Client: My target is an HMA domain-containing protein from Alicyclobacillaceae. The site mixes charged and hydrophobic side chains across strands and loops. How can a nanobody cover the greasy parts without stranding charges away from water?

The target sequence is: MSIANILIRKAAADEVRSVSTALNALSGVERAVVDLSTNRISVEFEDDVVNLNQLRKTVQAHGIDVLSEWKEPF

The starting nanobody is: QLQLVESGGGLVQAGGSMRLSCAASGFGDIVAMGWHRQAPGKQRELVAKIRGGITYYDDSVKGRFTISRDNTKNTVYLQMNSLKVEDTAVYYCAALTLSPTRFDIYWGQGTQVTVSS

Predicted starting complex, target first:
Amino acid sequence: MSIANILIRKAAADEVRSVSTALNALSGVERAVVDLSTNRISVEFEDDVVNLNQLRKTVQAHGIDVLSEWKEPF
Amino acid sequence: QLQLVESGGGLVQAGGSMRLSCAASGFGDIVAMGWHRQAPGKQRELVAKIRGGITYYDDSVKGRFTISRDNTKNTVYLQMNSLKVEDTAVYYCAALTLSPTRFDIYWGQGTQVTVSS
């Protein structure tokens, strides 16, 4: 398991809801949560099923600019 | 004040046993706990973790190490049997926490385990 951190530009609540739903629906994602006060998406995921690049592309597909991303293994 | 406090490390002969403990205090929601280790000149690596009663072990320790958690005390244990010299490392307790809006990983300061031949 790893934790992904994805920093995004300021986004509207409906955009955040849309991307959160999409991330939580991905195979290998256990849970995705969003902090609107810091514009941060945190994702608990299985590295051998999904990778950081796929998580970033999912966010971008919802029209949300990604500023940076990194992961921390657990 | 959020704290992870490891205990139980020290010097042990090869083939011996040792039990590590890690007490978590001040945490609200702990999703998982685990043990990592860092040998001199190496990167920190996962040893064992426990999430909701489900355990995971690195292949190098399977059958020798056992992780367990006492949820009433927010304490995780690592029972280490059949210790080898290559198990020598600083052992770190880790806690994965979830606030409503983010995951965080907290680390203890580490406890030295030295296995002598």
């Amino acid at each position: 398991m790893s934790i992904a951190n994805i920093l995004i530009r300021k986004a509207a609540a409906d955009e955040v809801r849309s991307v959160s739903t999409a991330l939580n629906a991905l195979s290998g994602v256990e849970r995705a949560v969003v902090d609107l006060s810091t514009n941060r998406i945190s994702v608990e995921f299985e590295d051998d099923v999904v990778n950081l690049n796929q998580l970033r592309k999912t966010v971008q597909a919802h029209g949300i600019d990604v500023l940076s991303e990194w992961k921390e293994p657990f | 004040q959020l704290q992870l406090v490891e205990s139980g490390g020290g010097l042990v002969q090869a083939g011996g046993s040792m039990r590590l403990s890690c007490a978590a205090s001040g945490f609200g929601d702990i999703v998982a706990m685990g043990w990592h280790r860092q040998a001199p000149g190496k990167q920190r690596e996962l040893v064992a973790k426990i999430r909701g009663g489900i355990t995971y072990y690195d292949d190098s320790v399977k059958g020798r190490f056992t992780i367990s958690r006492d949820n009433t005390k927010n304490t995780v244990y690592l029972q280490m049997n059949s210790l080898k010299v290559e198990d020598t490392a600083v052992y770190y307790c880790a806690a994965l926490t979830l606030s409503p809006t983010r995951f965080d990983i907290y680390w203890g300061q580490g406890t030295q385990v030295t296995v002598s031949s």

Consultant: We can compare each design with the template, meaning the best design so far. All structures and changes in binding here are predicted, not measured. Numbering runs sequentially along each chain, without an antibody scheme.

Client: Are the binder replacements alanine 94 to arginine and alanine 95 to leucine expected to increase affinity?

Consultant: No, a decrease is expected. In CDR3, Ala94 rests against target Phe74 and Ala95 grazes it. The variant has no reliable pose, but I suspect the larger side chains crowd that ring.

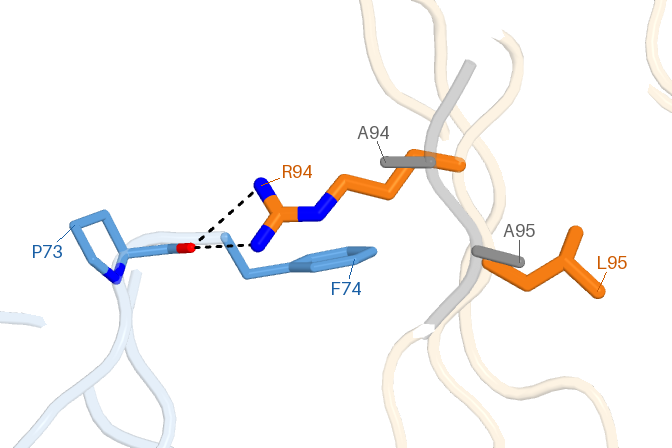
Alanine 94 to arginine and alanine 95 to leucine, with old side chains gray, new ones orange, and target Pro73 and Phe74 blue. The close-ups each come from a single predicted structure, whose polar contacts are dashed; the text counts only contacts that most of the models share.

Client: Is the aspartate 29 to asparagine design predicted to bind more strongly?

Consultant: No, it appears comparable, so the template stays. Neither residue at this CDR1 position keeps steady contact with the target, which may be why the charge matters little.

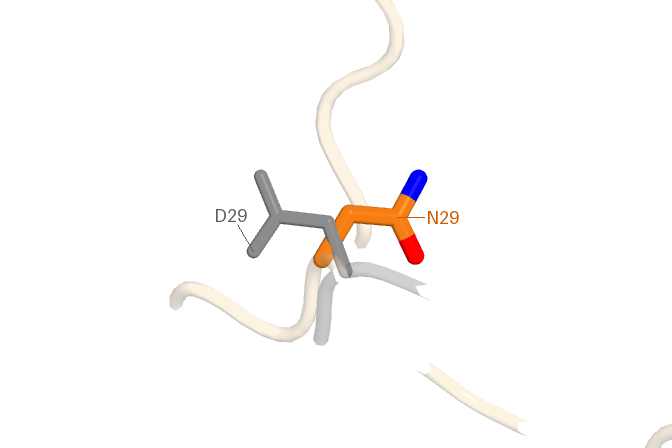
Aspartate 29 to asparagine, with no target residue close enough to draw.

Client: How does serine 99 to threonine compare?

Consultant: It probably matches the template in predicted binding, and is not kept. Neither side chain at this CDR3 position consistently reaches the target, so the extra methyl seems to have nothing to cover.

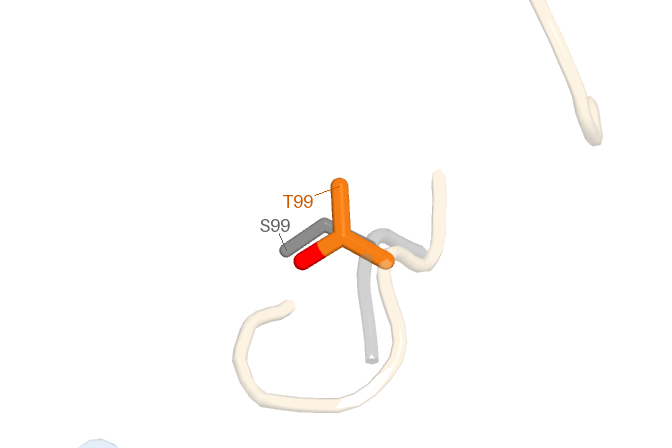
Serine 99 to threonine, with no target residue within drawing range.

Client: Is arginine 51 to tyrosine worse at binding?

Consultant: No, it is predicted to be better, and becomes the template. In CDR2, Arg51 forms salt bridges with target Glu30 and Glu44 but lies near the target's positive Arg31. Tyrosine instead touches target Met1 and hydrogen-bonds to Glu44, while binder Lys49 gains a hydrogen bond to the Met1 backbone. In this setting, those contacts and the relieved repulsion may outweigh the lost bridges.

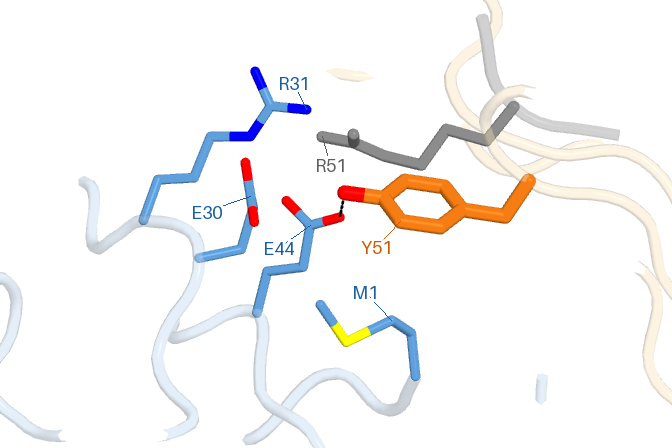
Arginine 51 to tyrosine, with target Met1, Glu30, Arg31 and Glu44.

Client: Does phenylalanine 103 to leucine improve, impair or maintain binding?

Consultant: It is predicted to impair it greatly. This CDR3 ring spans target Ile3, Arg31, Val33, Ser42 and Glu44. The leucine design cannot be placed confidently, but a smaller side chain plausibly covers these strands less well than a flat ring.

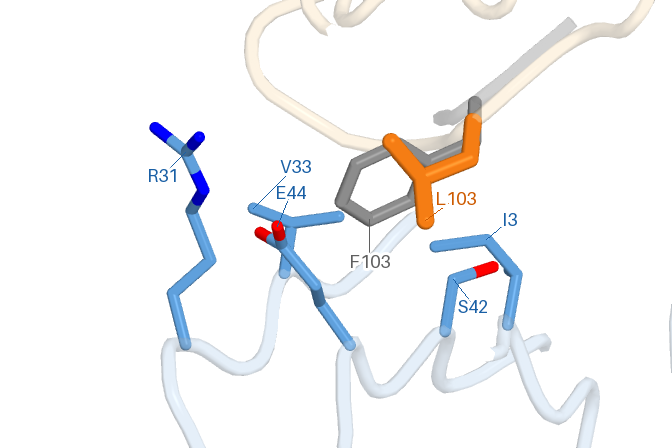
Phenylalanine 103 to leucine, laid onto the earlier pose, with target Ile3, Arg31, Val33, Ser42 and Glu44.

Client: How does the design bind with phenylalanine 103 to lysine and isoleucine 105 to phenylalanine?

Consultant: Far more weakly than the template, by prediction, and its pose is uncertain. Lysine may bring charge onto the patch Phe103 covers, while a ring may fit poorly where CDR3's Ile105 meets target Glu72, Pro73 and Phe74. Their effects cannot be separated.

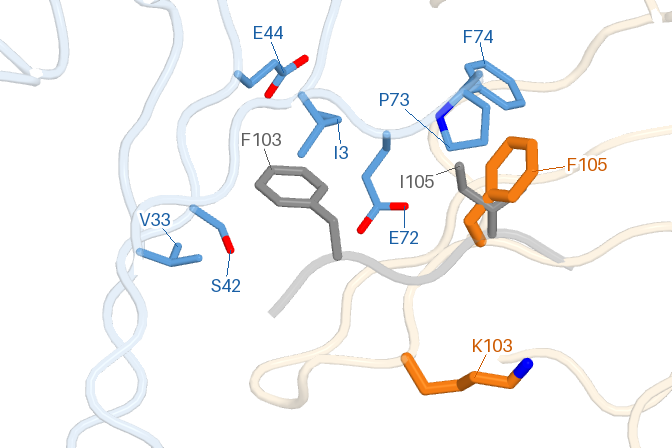
Phenylalanine 103 to lysine and isoleucine 105 to phenylalanine, laid onto the earlier pose, with target Ile3, Val33, Glu72 and Phe74.

Client: Is isoleucine 105 to valine expected to increase affinity?

Consultant: No, a decrease is expected. Valine is one carbon shorter and may fall short of the target's tail, Glu72 to Phe74, though there is no dependable pose to confirm that.

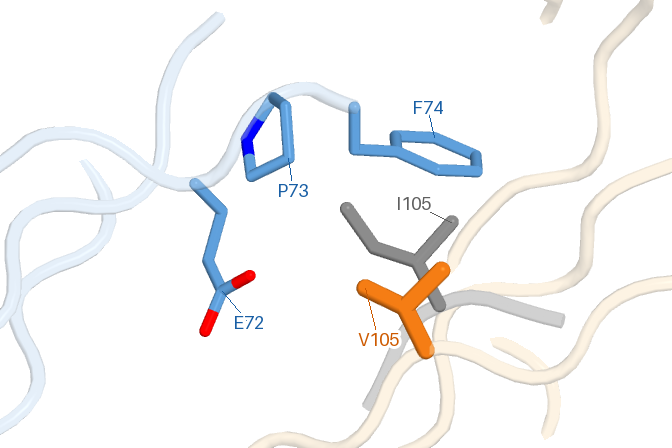
Isoleucine 105 to valine, with target Glu72, Pro73 and Phe74.

Client: Is valine 31 to tyrosine with glycine 34 to leucine predicted to bind more strongly?

Consultant: No, it appears to bind far more weakly. In CDR1, Val31 only brushes target Arg31 and Glu44, and Gly34 just reaches target Phe74. Added bulk at either position could crowd the interface or disturb the nanobody's fold, but the new arrangement is unresolved.

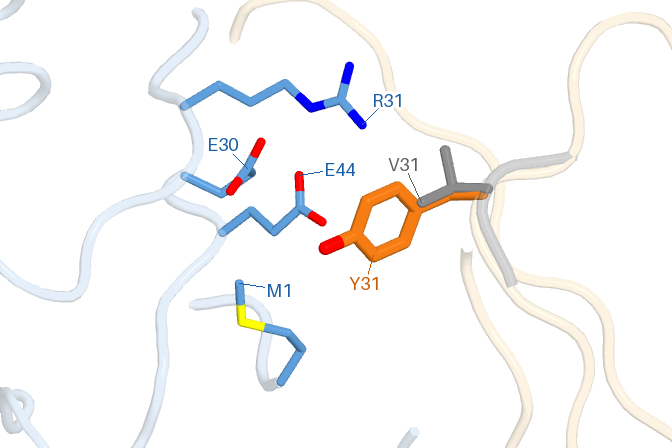
Valine 31 to tyrosine, laid onto the earlier pose, with target Met1, Glu30, Arg31 and Glu44.

Client: How do you rate leucine 98 to glutamate with threonine 101 to tyrosine?

Consultant: It is expected to underperform the template badly. In CDR3, Leu98 lies against target Arg31 and Val33, and Thr101 against target Val34 and Asp35. No trustworthy pose emerges. Glutamate might seem a partner for that arginine, but it gives up hydrophobic cover, and tyrosine may be too large.

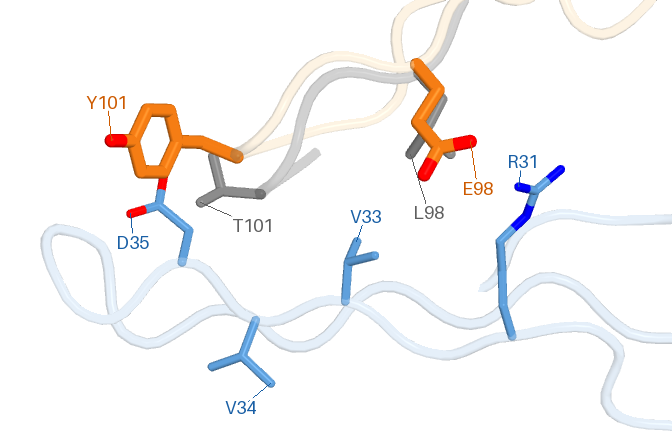
Leucine 98 to glutamate and threonine 101 to tyrosine, laid onto the earlier pose, with target Arg31, Val33, Val34 and Asp35.

Client: Is leucine 96 to phenylalanine worse at binding?

Consultant: Yes, far worse in the prediction. Leu96 of CDR3 nestles against target Ile3 and Phe74. The variant's placement is unclear, but a rigid ring probably overfills that space.

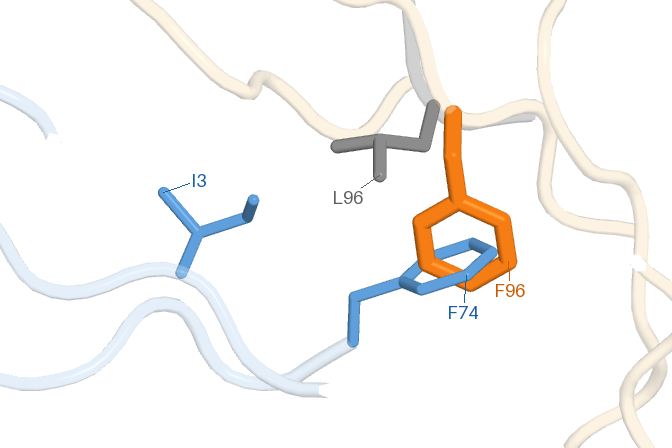
Leucine 96 to phenylalanine, laid onto the earlier pose, with target Ile3 and Phe74.

Client: What is your estimate for valine 31 to isoleucine with isoleucine 54 to arginine?

Consultant: A large improvement in predicted binding, so both join Tyr51 in the template. Ile54 in CDR2 has no steady partner, whereas Arg54 forms a salt bridge with target Glu46. Binder Tyr51 also shifts its hydrogen bond from Glu44 to Glu46. Ile31, like valine, hardly reaches the target. The bridge is a plausible cause, but neither replacement is tested alone.

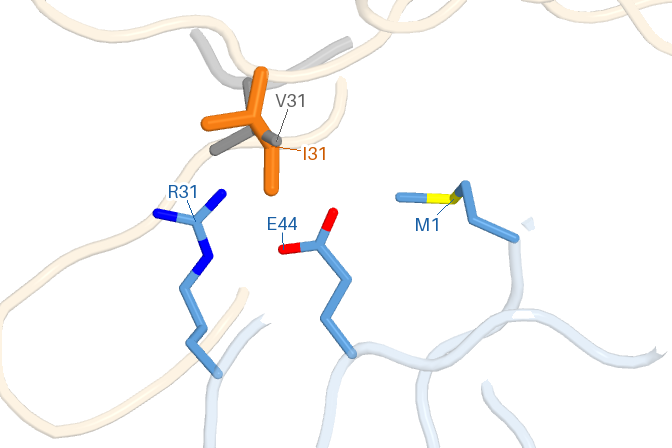
Valine 31 to isoleucine, with target Met1, Arg31 and Glu44.

Client: Describe binding with aspartate 29 to asparagine and tyrosine 51 to phenylalanine.

Consultant: It is modelled as tighter, and both are carried forward. Without the hydroxyl, position 51 loses hydrogen bonds to target Glu46 and the Met1 backbone, but its ring settles against target Met1, Ser2, Ile3, Glu44 and Phe74. Asn29 still has no steady contact and appears neutral alone in the starting design, so the broader packing is the likelier explanation.

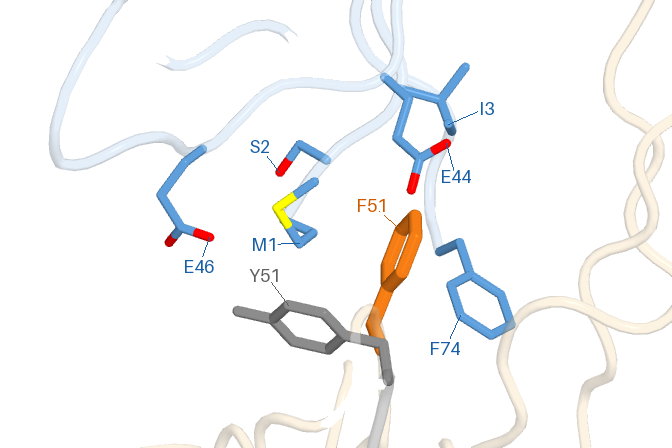
Tyrosine 51 to phenylalanine, with target Met1, Ser2, Ile3, Glu44, Glu46 and Phe74.

Client: Are phenylalanine 51 to methionine and leucine 96 to isoleucine expected to increase affinity?

Consultant: No change is expected, and the template stands. Flexible methionine reaches the same target residues as the ring, while Ile96 keeps target Phe74 but loses Ile3. Both may be tolerated, or their effects may cancel.

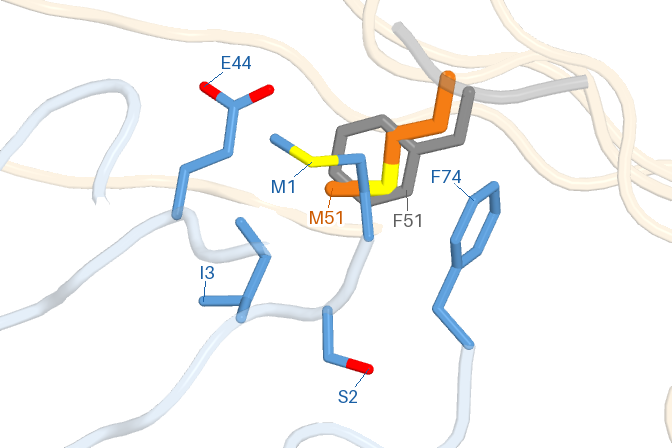
Phenylalanine 51 to methionine, with target Met1, Ser2, Ile3, Glu44 and Phe74.

Client: Is phenylalanine 51 to arginine predicted to bind more strongly?

Consultant: Yes, it appears stronger, and becomes the template. Arginine gives up much of the ring's packing but still touches target Met1 and restores the Glu44 salt bridge, despite target Arg31 nearby. Since tyrosine beats arginine in the starting design, the preference may depend on neighbours such as binder Arg54. The contacts alone do not explain the reversal.

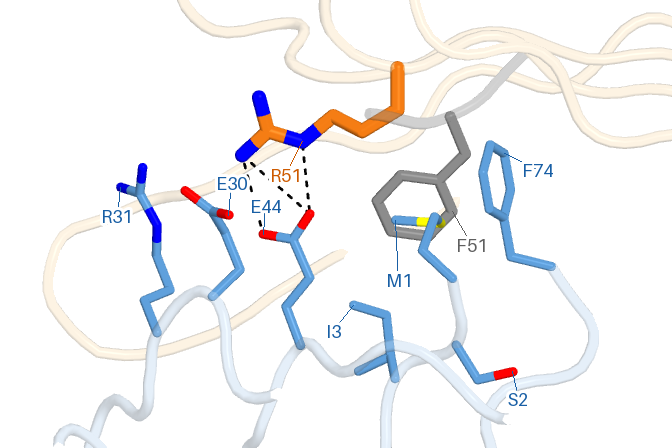
Phenylalanine 51 to arginine, with target Met1, Glu30, Arg31 and Glu44.

Client: How does phenylalanine 103 to leucine fare on this template?

Consultant: It is predicted to underperform by a wide margin. Leucine keeps most of the ring's partners and adds target Val43, but loses Ile3. Binder Lys49 and Arg51 also let go of target Met1, suggesting that the ring helps seat CDR2 as well.

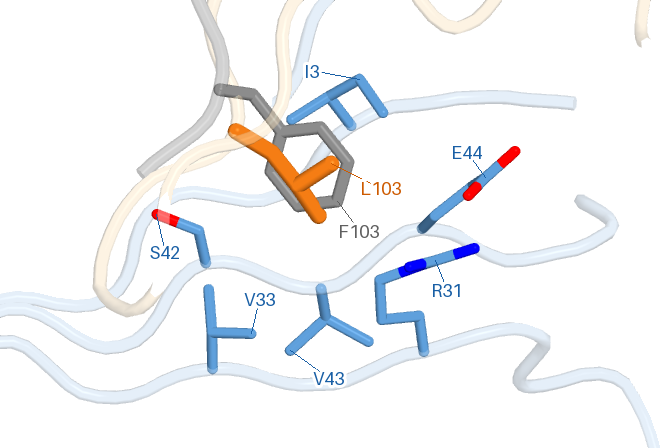
Phenylalanine 103 to leucine, with target Ile3, Arg31, Val33, Ser42, Val43 and Glu44.

Client: Is phenylalanine 103 to valine worse than the template?

Consultant: Yes, its computed binding is worse. Val103 retains target Ile3 and makes a backbone hydrogen bond to Ser42, but loses target Val33, and the same Met1 contacts disappear. Gains elsewhere, including a hydrogen bond from binder Trp107 to target Glu72, apparently do not compensate.

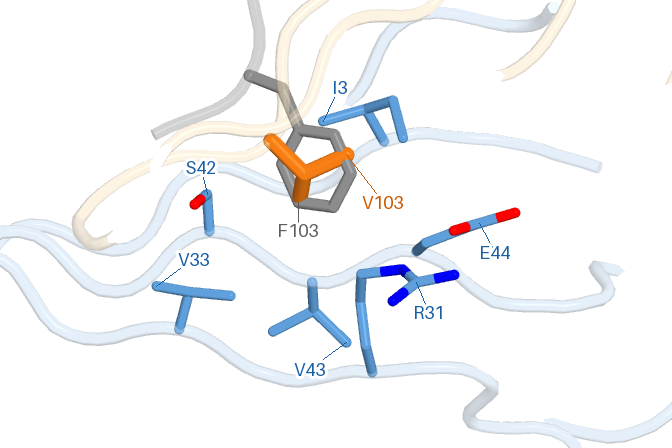
Phenylalanine 103 to valine, with target Ile3, Arg31, Val33, Ser42, Val43 and Glu44.

Client: Which design is best overall?

Consultant: The one carrying aspartate 29 to asparagine, valine 31 to isoleucine and isoleucine 54 to arginine, with position 51 back at arginine. It is predicted to bind far better than the start, with a confidently modelled interface.

Its sequence is: QLQLVESGGGLVQAGGSMRLSCAASGFGNIIAMGWHRQAPGKQRELVAKIRGGRTYYDDSVKGRFTISRDNTKNTVYLQMNSLKVEDTAVYYCAALTLSPTRFDIYWGQGTQVTVSS

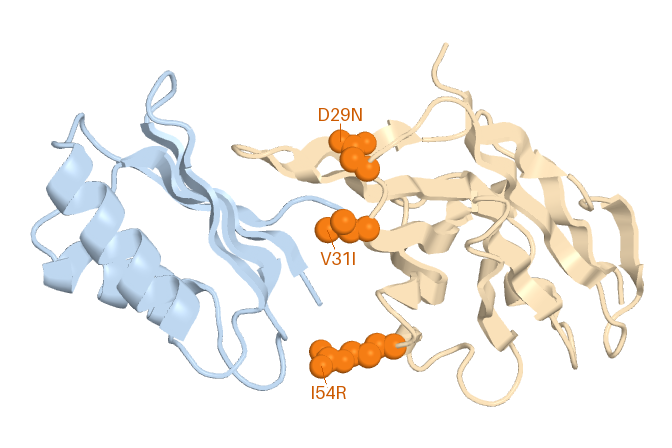
The final complex, with the target pale blue, the binder pale orange and side chains that differ from the start as orange spheres.

Client: So what does this target want from a binder?

Consultant: The predictions favor a closely fitted hydrophobic CDR3: Phe103 across the strands, Leu96 against target Ile3 and Phe74, Leu98 over target Arg31 and Val33, and Ile105 along the target's tail. In CDR2, they favor Arg54 facing target Glu46 and, in that setting, Arg51 facing target Glu44, although position 51 also accepts uncharged side chains.

They disfavor shrinking binder Phe103 or Ile105 and putting a ring at 96. Less certainly, because those replacements come in pairs, they argue against bulk at binder positions 34, 94 and 95 around target Phe74, rings at 31, 101 or 105, and charge at 98 or 103.